# Fitting a nanobody to a helix of ribosomal protein uL13

A phenylalanine on a helix marks this site on large ribosomal subunit protein uL13, with a tyrosine nearby and lysines and arginines around them. The binder is a 112-residue nanobody. All structures and outcomes here are computational predictions, not experimental measurements.

Target sequence (possibly one domain of the protein): MKSYLAKPQEIERKWYVIDVAGKPLGRAASQIASILRGKNKPIYTPNVDTGDYVIVLNAEKVLLTGKKADQKMFRHHTLYPGGLKEMSYKDAIAKKADFVFYEAVRRMLPSGVLGRKMIKKLKVYKGEEHNNEAQKPEVLELKY

Starting nanobody: EVQLVESGGGLVQAGGSLRLSCVASGIDVEDYRLAWYRQPPGNERDWVATILREYIYDADSVKGRFTVSRDNAKNTLYLQMNSLEPEDTATYYCWDEDNKIWGQGTLVTVSS

A model of the two together, with the target as the first chain:
């Protein structure tokens, strides 16, 4: 009996820097989630984290398209079902763009342990500066 | 099973400080969306602050006075409360947003 499954400690991972200024939130988050999952890699295995690291810049300048700016709500859960706090994505981006973007990507990853491993490879910054220069990240341009 | 146990509450004079602790079991605090809430006497619970990984945001009412932090080795979430005022008197709760689990609460009383 032999095994072909990739082991997490044997996986070589790249670091990418992605500027999301002016990019639609949902499309950007979806493409980043795909990179974190490693779906384009030849060793992709559904139950193993084969993905790469992603550094997101300019989360505060992400584009909210269509009706999301006014209608879709970013939610804070409270103690009880009737206590759900809501604010628009527009307001949430204004206050905590890095958190909002991080959550958008996190929600697109598998639930459970695997998804939590994948999301650890994501770093989101509100502005243009990051502190991962030592990783020598490669600039990557998202497609529309 | 996920459990959250708060401690560190007590009686403190206005202007003073307290640090609350929330010890978690059944989860790694680094990986979960965790929050502090408080319930003043006779009132509903109010959101205080949320932490997920390195991302933190807090309520305007406590901004600059309260700081959320985490010790992954001790699997513990903290709330450092400075410049306490009588209006901060409440039972403080730890909340796991992902699993929908509350702690038992710890009472903070701020005297004038």
């Amino acid at each position: 009996m032999k095994s072909y499954l990739a082991k997490p400690q044997e996986i070589e991972r790249k670091w990418y820097v992605i500027d999301v200024a002016g990019k639609p939130l949902g499309r950007a988050a979806s493409q980043i989630a795909s990179i974190l999952r490693g779906k384009n890699k030849p060793i992709y295995t559904p139950n193993v984290d084969t993905g790469d690291y992603v550094i997101v810049l300019n989360a505060e300048k992400v584009l909210l398209t269509g009706k999301k700016a006014d209608q879709k709500m970013f939610r804070h859960h409270t103690l009880y079902p009737g206590g759900l706090k809501e604010m628009s994505y527009k307001d949430a981006i204004a206050k905590k763009a890095d958190f909002v973007f991080y959550e958008a990507v996190r929600r697109m990853l598998p639930s459970g342990v695997l998804g939590r491993k994948m999301i650890k490879k994501l770093k989101v910054y509100k502005g243009e500066e990051h502190n991962n220069e030592a990783q020598k990240p490669e600039v990557l341009e998202l497609k529309y | 099973e996920v459990q959250l146990v708060e401690s560190g509450g007590g009686l403190v004079q206005a202007g003073g400080s307290l640090r609350l602790s929330c010890v978690a079991s059944g989860i790694d605090v680094e990986d979960y969306r965790l929050a502090w809430y408080r319930q003043p006497p006779g009132n509903e619970r109010d959101w205080v602050a949320t932490i997920l990984r390195e991302y933190i945001y807090d309520a305007d009412s406590v901004k600059g006075r309260f700081t959320v932090s985490r010790d992954n080795a001790k699997n513990t979430l903290y709330l450092q409360m400075n410049s306490l005022e009588p209006e901060d008197t409440a039972t403080y709760y730890c909340w796991d947003e992902d699993n929908k689990i509350w702690g038992q609460g710890t009472l903070v009383t701020v005297s004038s």

Numbering is sequential along each chain, not by an antibody scheme. Each candidate is made from the incumbent, the best design so far, and compared with it. Replacements are always in the nanobody.

## CDR2 and CDR1 around the target's F99 and Y102

The first candidate carries Y57I in CDR2, where the tyrosine rests against the target's H76, K96 and F99. It is expected to be a much stronger binder and becomes the incumbent. I57 keeps K96 and F99, gives up H76, and reaches the target's L84, M87 and K95. A compact, branched side chain probably fits better than a flat ring among these nonpolar groups and lysine stems.

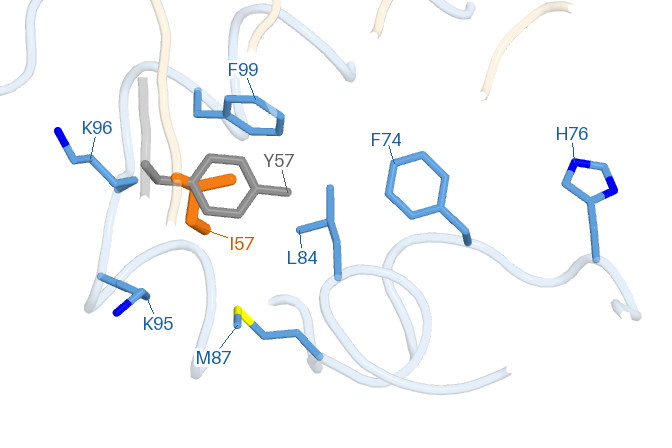
Y57I near the target's L84, M87, K95, K96 and F99, with the old side chain in gray, the new one in orange and target residues in blue. These views use one predicted model apiece and draw its polar contacts as dashes; the text goes by what most predictions agree on, which may be fewer bonds.

R53W replaces a CDR2 arginine that lies against the target's Y102 and K120, close to the like charges of K120 and K123. The predicted effect is strongly negative. The model cannot place this candidate with confidence, so there are no contacts to read. The rigid indole may simply be too bulky here.

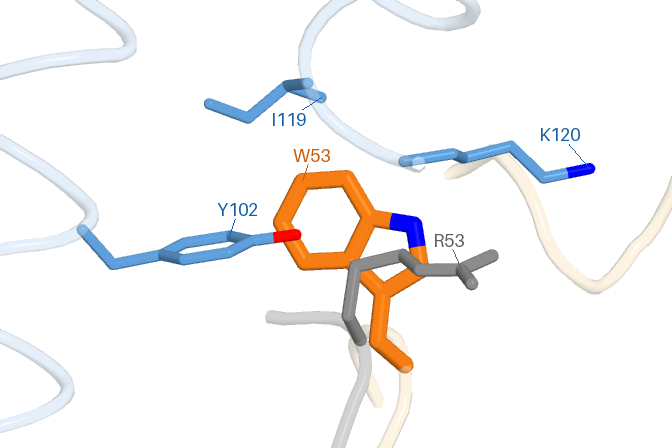
R53W with the target's Y102, I119 and K120.

Y32G and R33N come together in CDR1. Y32 touches and hydrogen-bonds to the target's R116, while R33 meets the target's F74 and forms a salt bridge with E103, near the like charge of R106. This candidate is expected to be a weaker binder. The pose shifts, G32 makes no lasting contact, and N33 holds E103 by a hydrogen bond only. Losing the ring, losing the charge or loosening the loop with glycine could each contribute.

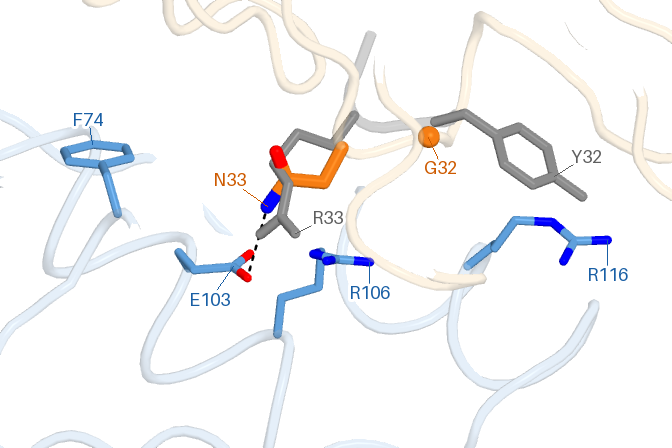
Y32G and R33N with the target's F74, E103, R106 and R116.

I57L changes only the branching of the side chain that sits among the target's L84, M87, K95, K96 and F99. Its predicted effect is negative. Leucine keeps K95 and F99 and finds F74, but leaves L84, M87 and K96. Since the two residues are isomers, shape seems to matter as well as hydrophobicity.

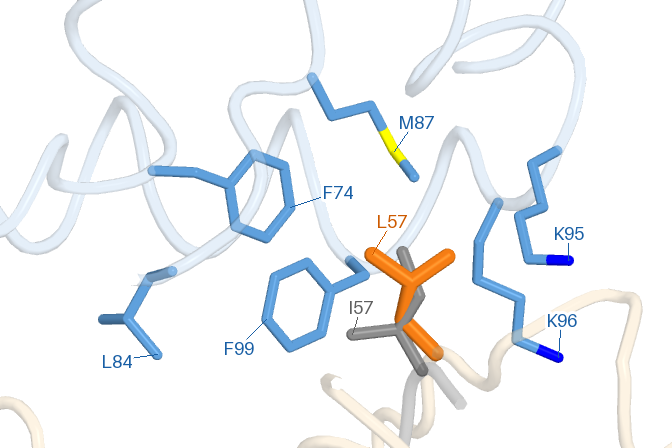
I57L with the target's F74, L84, M87, K95, K96 and F99.

The next candidate combines I56Q with I57E. I56 only grazes the target's K96 and F99, whereas I57 fills the patch from L84 to F99. The pair is expected to make a much weaker binder, and no reliable pose emerges. Burying a carboxylate against nonpolar groups is a plausible cost, though the glutamine's share is unknown.

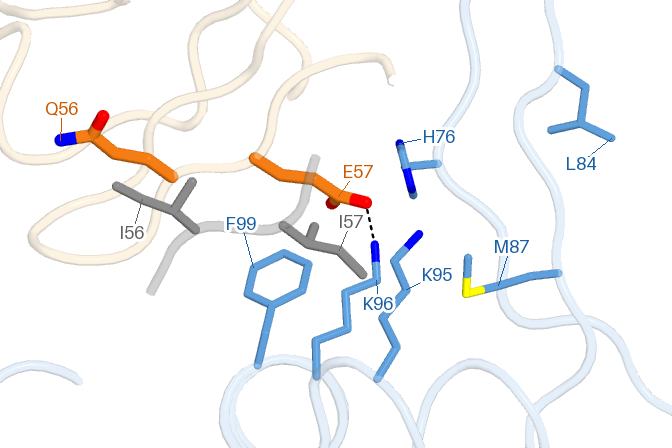
I56Q and I57E with the target's L84, M87, K95, K96 and F99.

## The polar rim at the target's K95, R106, R116 and K120

D58L and D98P replace a CDR2 aspartate whose backbone hydrogen-bonds to the target's K95 and a CDR3 aspartate paired with the target's R106. The predicted effect is large and negative, and the model settles on no convincing complex. Proline cannot form the salt bridge and may distort CDR3, but the leucine could also be responsible.

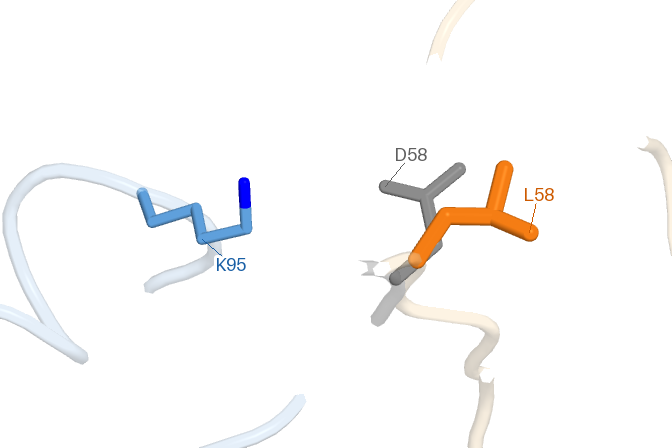
D58L beside the target's K95, with the variant laid onto the earlier design's pose.

D31N swaps an acid for its amide in CDR1, where the aspartate touches the target's R116 and forms a salt bridge with K120. The result is expected to be a far weaker binder. N31 still touches R116, but the bridge is gone, and a few contacts elsewhere rearrange. With size almost unchanged, the lost negative charge is the likely cause.

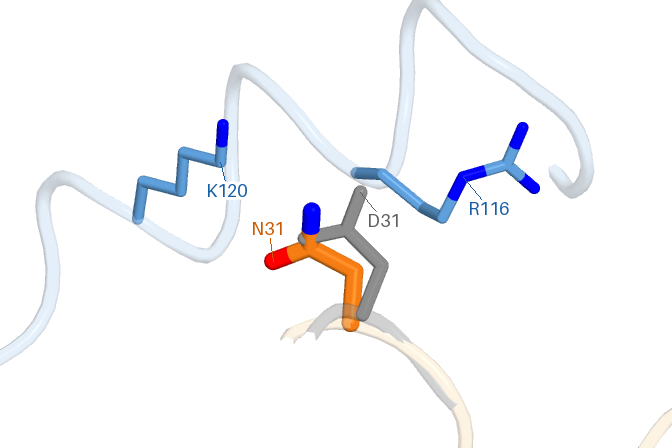
D31N with the target's R116 and K120.

## The aromatic residues and their neighbours

R33L is paired with Y55Q. R33 contacts the target's F74 and E103. Y55, in CDR2, lies against the target's D98, F99, Y102 and V124 and hydrogen-bonds to the V124 backbone. Here the predicted effect is strongly negative, with no dependable pose. A salt bridge and a well-surrounded ring are removed together, so their costs cannot be separated.

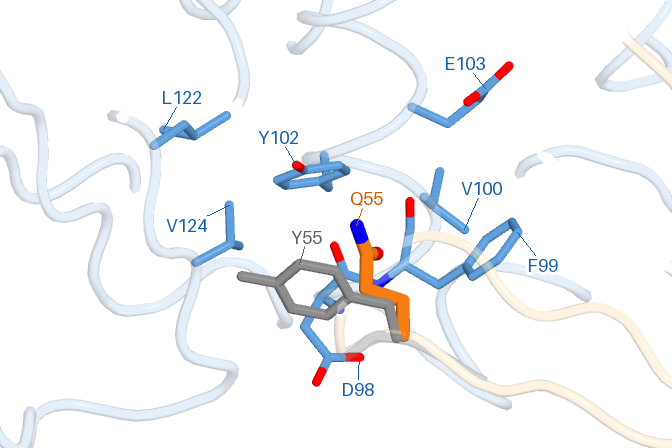
Y55Q near the target's D98, F99, Y102 and V124, with the variant laid onto the earlier design's pose.

Y32F and W95F each trim an aromatic residue. Y32 touches and hydrogen-bonds to the target's R116, while W95 in CDR3 has no consistent contact. This candidate is expected to be a stronger binder, and it takes over as incumbent with both replacements. F32 still lies against R116, the binder's D31 gains a salt bridge to that arginine, and F95 meets the target's Y80. The hydroxyl at 32 appears dispensable, though either replacement could account for the gain.

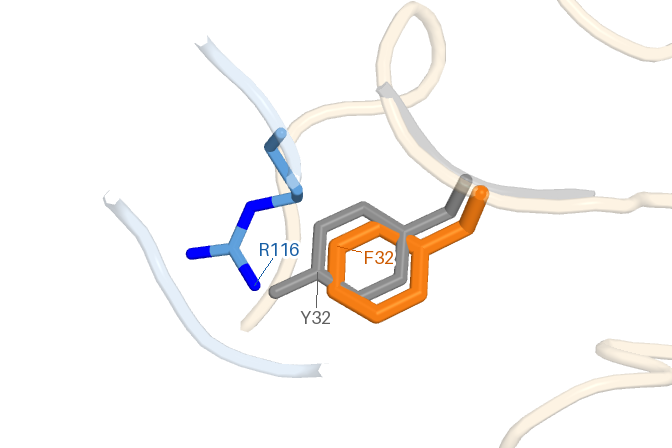
Y32F beside the target's R116.

Y55A cuts back the tyrosine that spans the target's D98, F99, Y102 and V124. The predicted effect is sharply negative. Alanine still touches D98, F99 and Y102, but loses V124 and its backbone hydrogen bond, and the pose shifts. The tyrosine probably anchors the nanobody by reaching across the helix to the neighbouring strand.

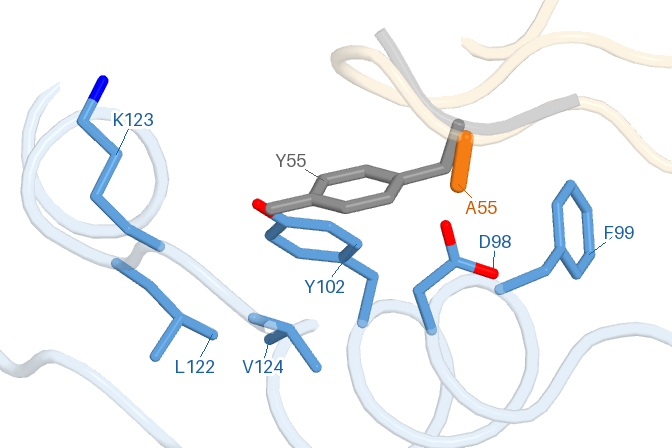
Y55A with the target's D98, F99, Y102 and V124.

L52F and Y55E change a CDR2 leucine resting on the target's Y102 and R106, along with the tyrosine that reaches V124. A much weaker binder is expected, and its placement is uncertain. Glutamate would remove the ring and put an acid near the target's D98, while phenylalanine might crowd the helix.

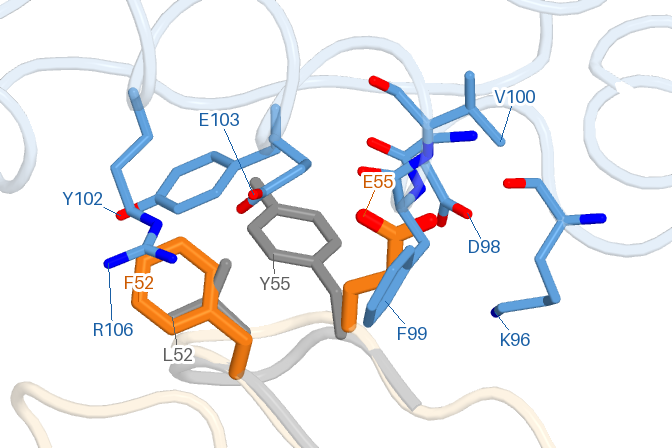
L52F and Y55E near the target's D98, F99, Y102 and R106, with the variant laid onto the earlier design's pose.

## CDR2 and CDR3 along the helix and its flanks

R53A comes with K100E. R53 lies against the target's Y102 and K120, and K100 in CDR3 makes no regular contact. The predicted effect is positive, so both replacements enter the incumbent. A53 keeps Y102, E100 just brushes the target's H77, and the binder's L52 gains contact with the target's E103. Both replacements make the nanobody less positive, which plausibly suits a site rich in lysine and arginine, but neither is tested alone.

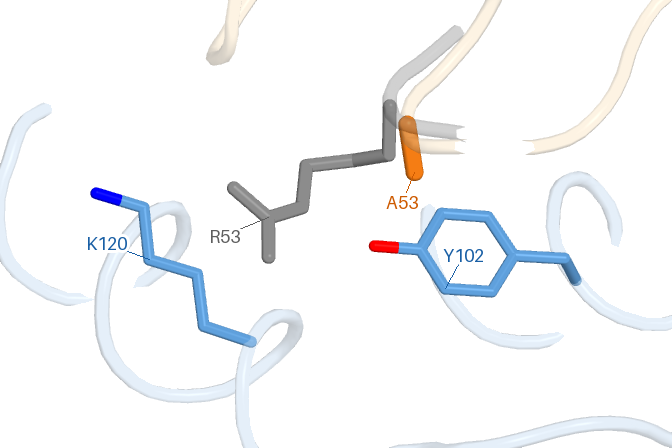
R53A with the target's Y102 and K120.

I57V and E97I alter the isoleucine in the target's L84, M87 and F99 patch and a CDR3 glutamate that only skims L84. This candidate is expected to be a far weaker binder. V57 keeps the target's K95, K96 and F99 but loses L84 and M87, and I97 finds no stable partner. Valine may be too short, although losing the acid could matter too.

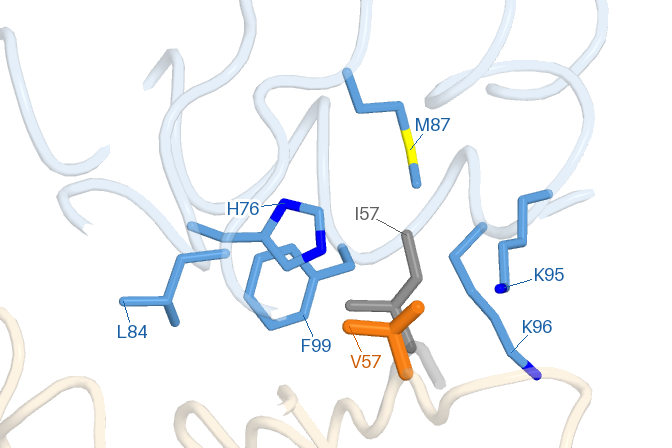
I57V with the target's L84, M87, K95, K96 and F99.

D98K reverses the charge of the binder's aspartate that pairs with the target's R106. The predicted effect is heavily negative. The salt bridge disappears, and the lysine ends up near the target's R116. Trading attraction for repulsion is the likely explanation.

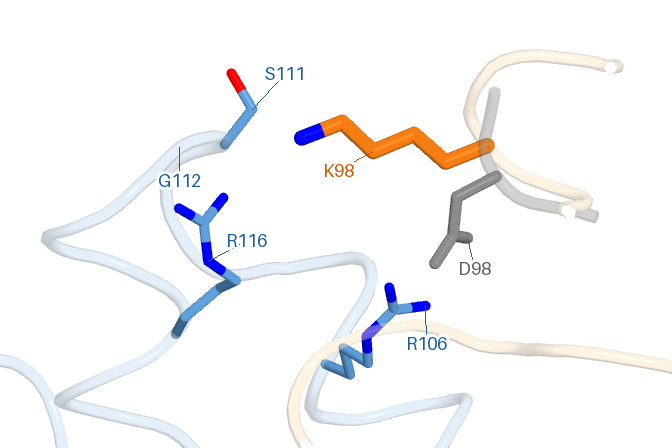
D98K with the target's R106 and R116.

## Binder position 52 against the helix

In the incumbent, L52 nestles among the target's F99, Y102, E103 and R106. With L52R, the nanobody is expected to be a much weaker binder. The model offers no trustworthy pose. A long, positive side chain probably fits poorly in a snug space beside R106.

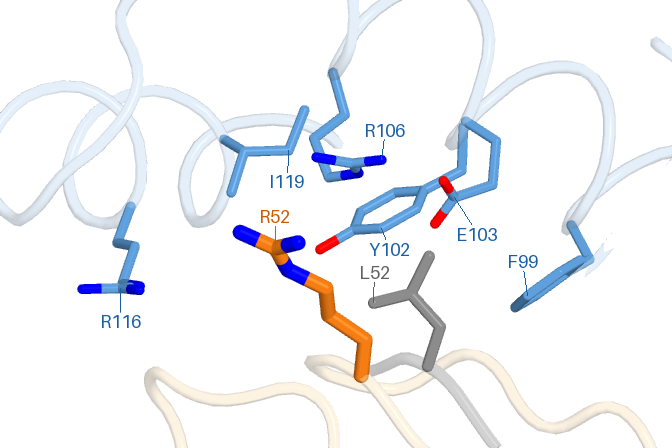
L52R with the target's F99, Y102, E103 and R106.

L52E puts an acid among those same target residues. Its predicted effect is strongly negative. E52 does form a salt bridge with R106 and still touches Y102, but it loses F99 and sits near the like charge of E103. The binder's D31 also loses its hold on the target's R116. The new ion pair apparently cannot repay the repulsion and lost nonpolar contact.

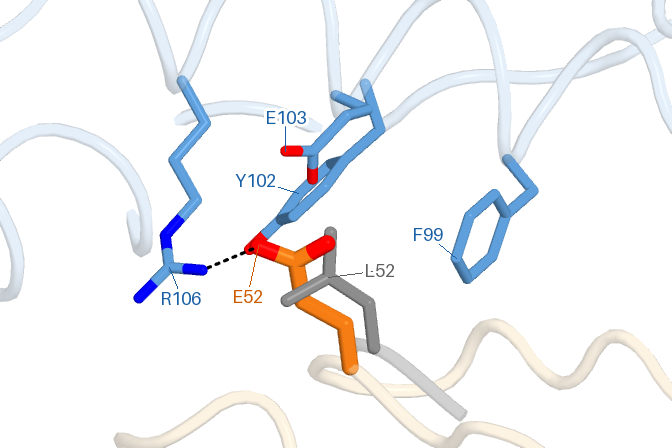
L52E with the target's F99, Y102, E103 and R106.

L52W places a large ring where leucine meets the target's F99, Y102, E103 and R106. The model expects a far weaker binder. Tryptophan touches F99, Y102 and R106 and hydrogen-bonds to E103, so its own contacts do not explain the result. Elsewhere, the binder's D31 loses its bridge to R116 and R33 loses close contact with E103, suggesting that the bulk disturbs its neighbours.

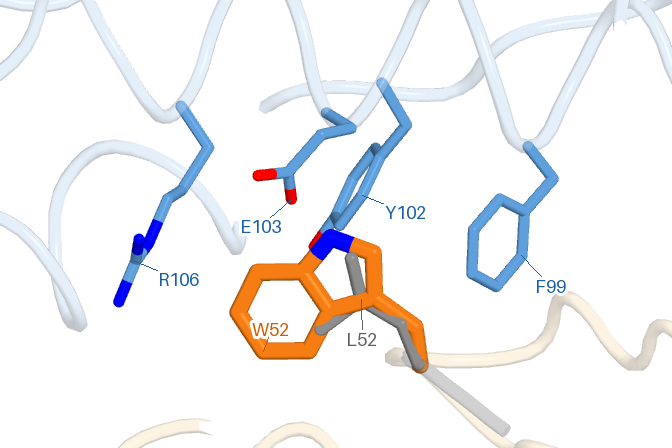
L52W with the target's F99, Y102, E103 and R106.

L52Y and D98V replace the leucine on the helix and the binder's aspartate paired with the target's R106. The predicted effect is large and negative, without a confident structure. Extra bulk at 52 and loss of the acid at 98 would each fit the earlier results.

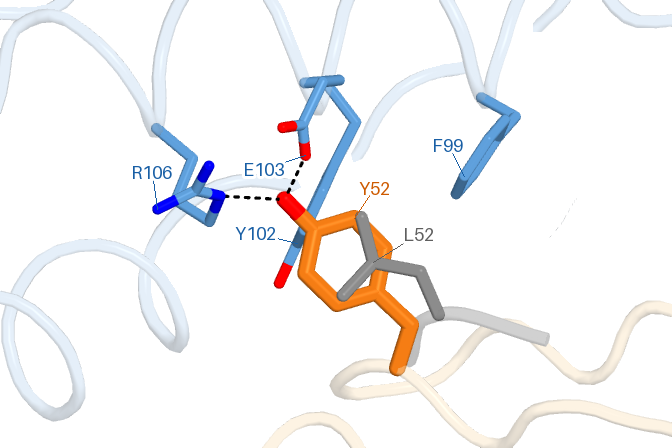
L52Y with the target's F99, Y102, E103 and R106.

## What this target asks of a binder

The best design carries Y32F, R53A, Y57I, W95F and K100E. It is expected to be a much stronger binder than the starting nanobody, and its interface is predicted with confidence.

Final sequence: EVQLVESGGGLVQAGGSLRLSCVASGIDVEDFRLAWYRQPPGNERDWVATILAEYIIDADSVKGRFTVSRDNAKNTLYLQMNSLEPEDTATYYCFDEDNEIWGQGTLVTVSS

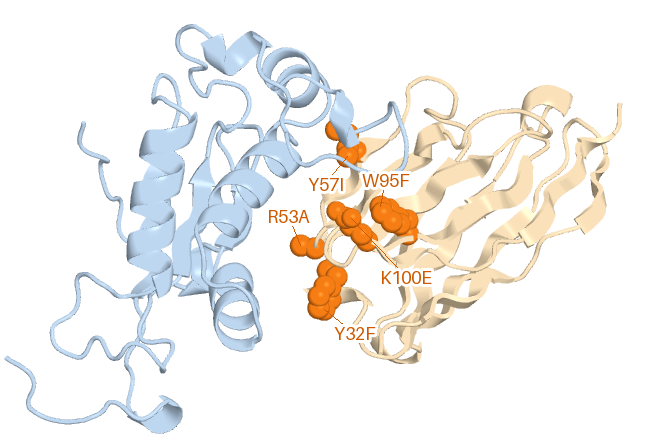
The whole final complex, with the target in pale blue, the binder in pale orange and side chains that differ from the start as orange spheres.

The predictions favor a closely fitted CDR2 core around the target's F99 and Y102. At binder position 52, leucine beats both the charged and the larger residues tried. Position 55 favors tyrosine, which reaches the target's V124 backbone. Position 57 favors isoleucine against the target's L84, M87 and F99, with framework W47 covering L84 and M87 alongside it.

Around that core, the predictions favor complementary charges. The binder's D31 pairs with the target's R116 and K120, and its D98 with the target's R106. The binder's R33 also pairs with E103, E30 with K120 and D60 with K95, although those positions are not tested individually. Phenylalanine at 32 and 95, alanine at 53 and glutamate at 100 are supported only as parts of paired replacements.

The predictions argue against bulky rings at 52 or 53, charge at 52, shrinking Y55, reshaping I57, and neutralizing D31 or reversing the binder's D98. In these models, a new hydrogen bond or salt bridge does not make up for a poor fit against the helix.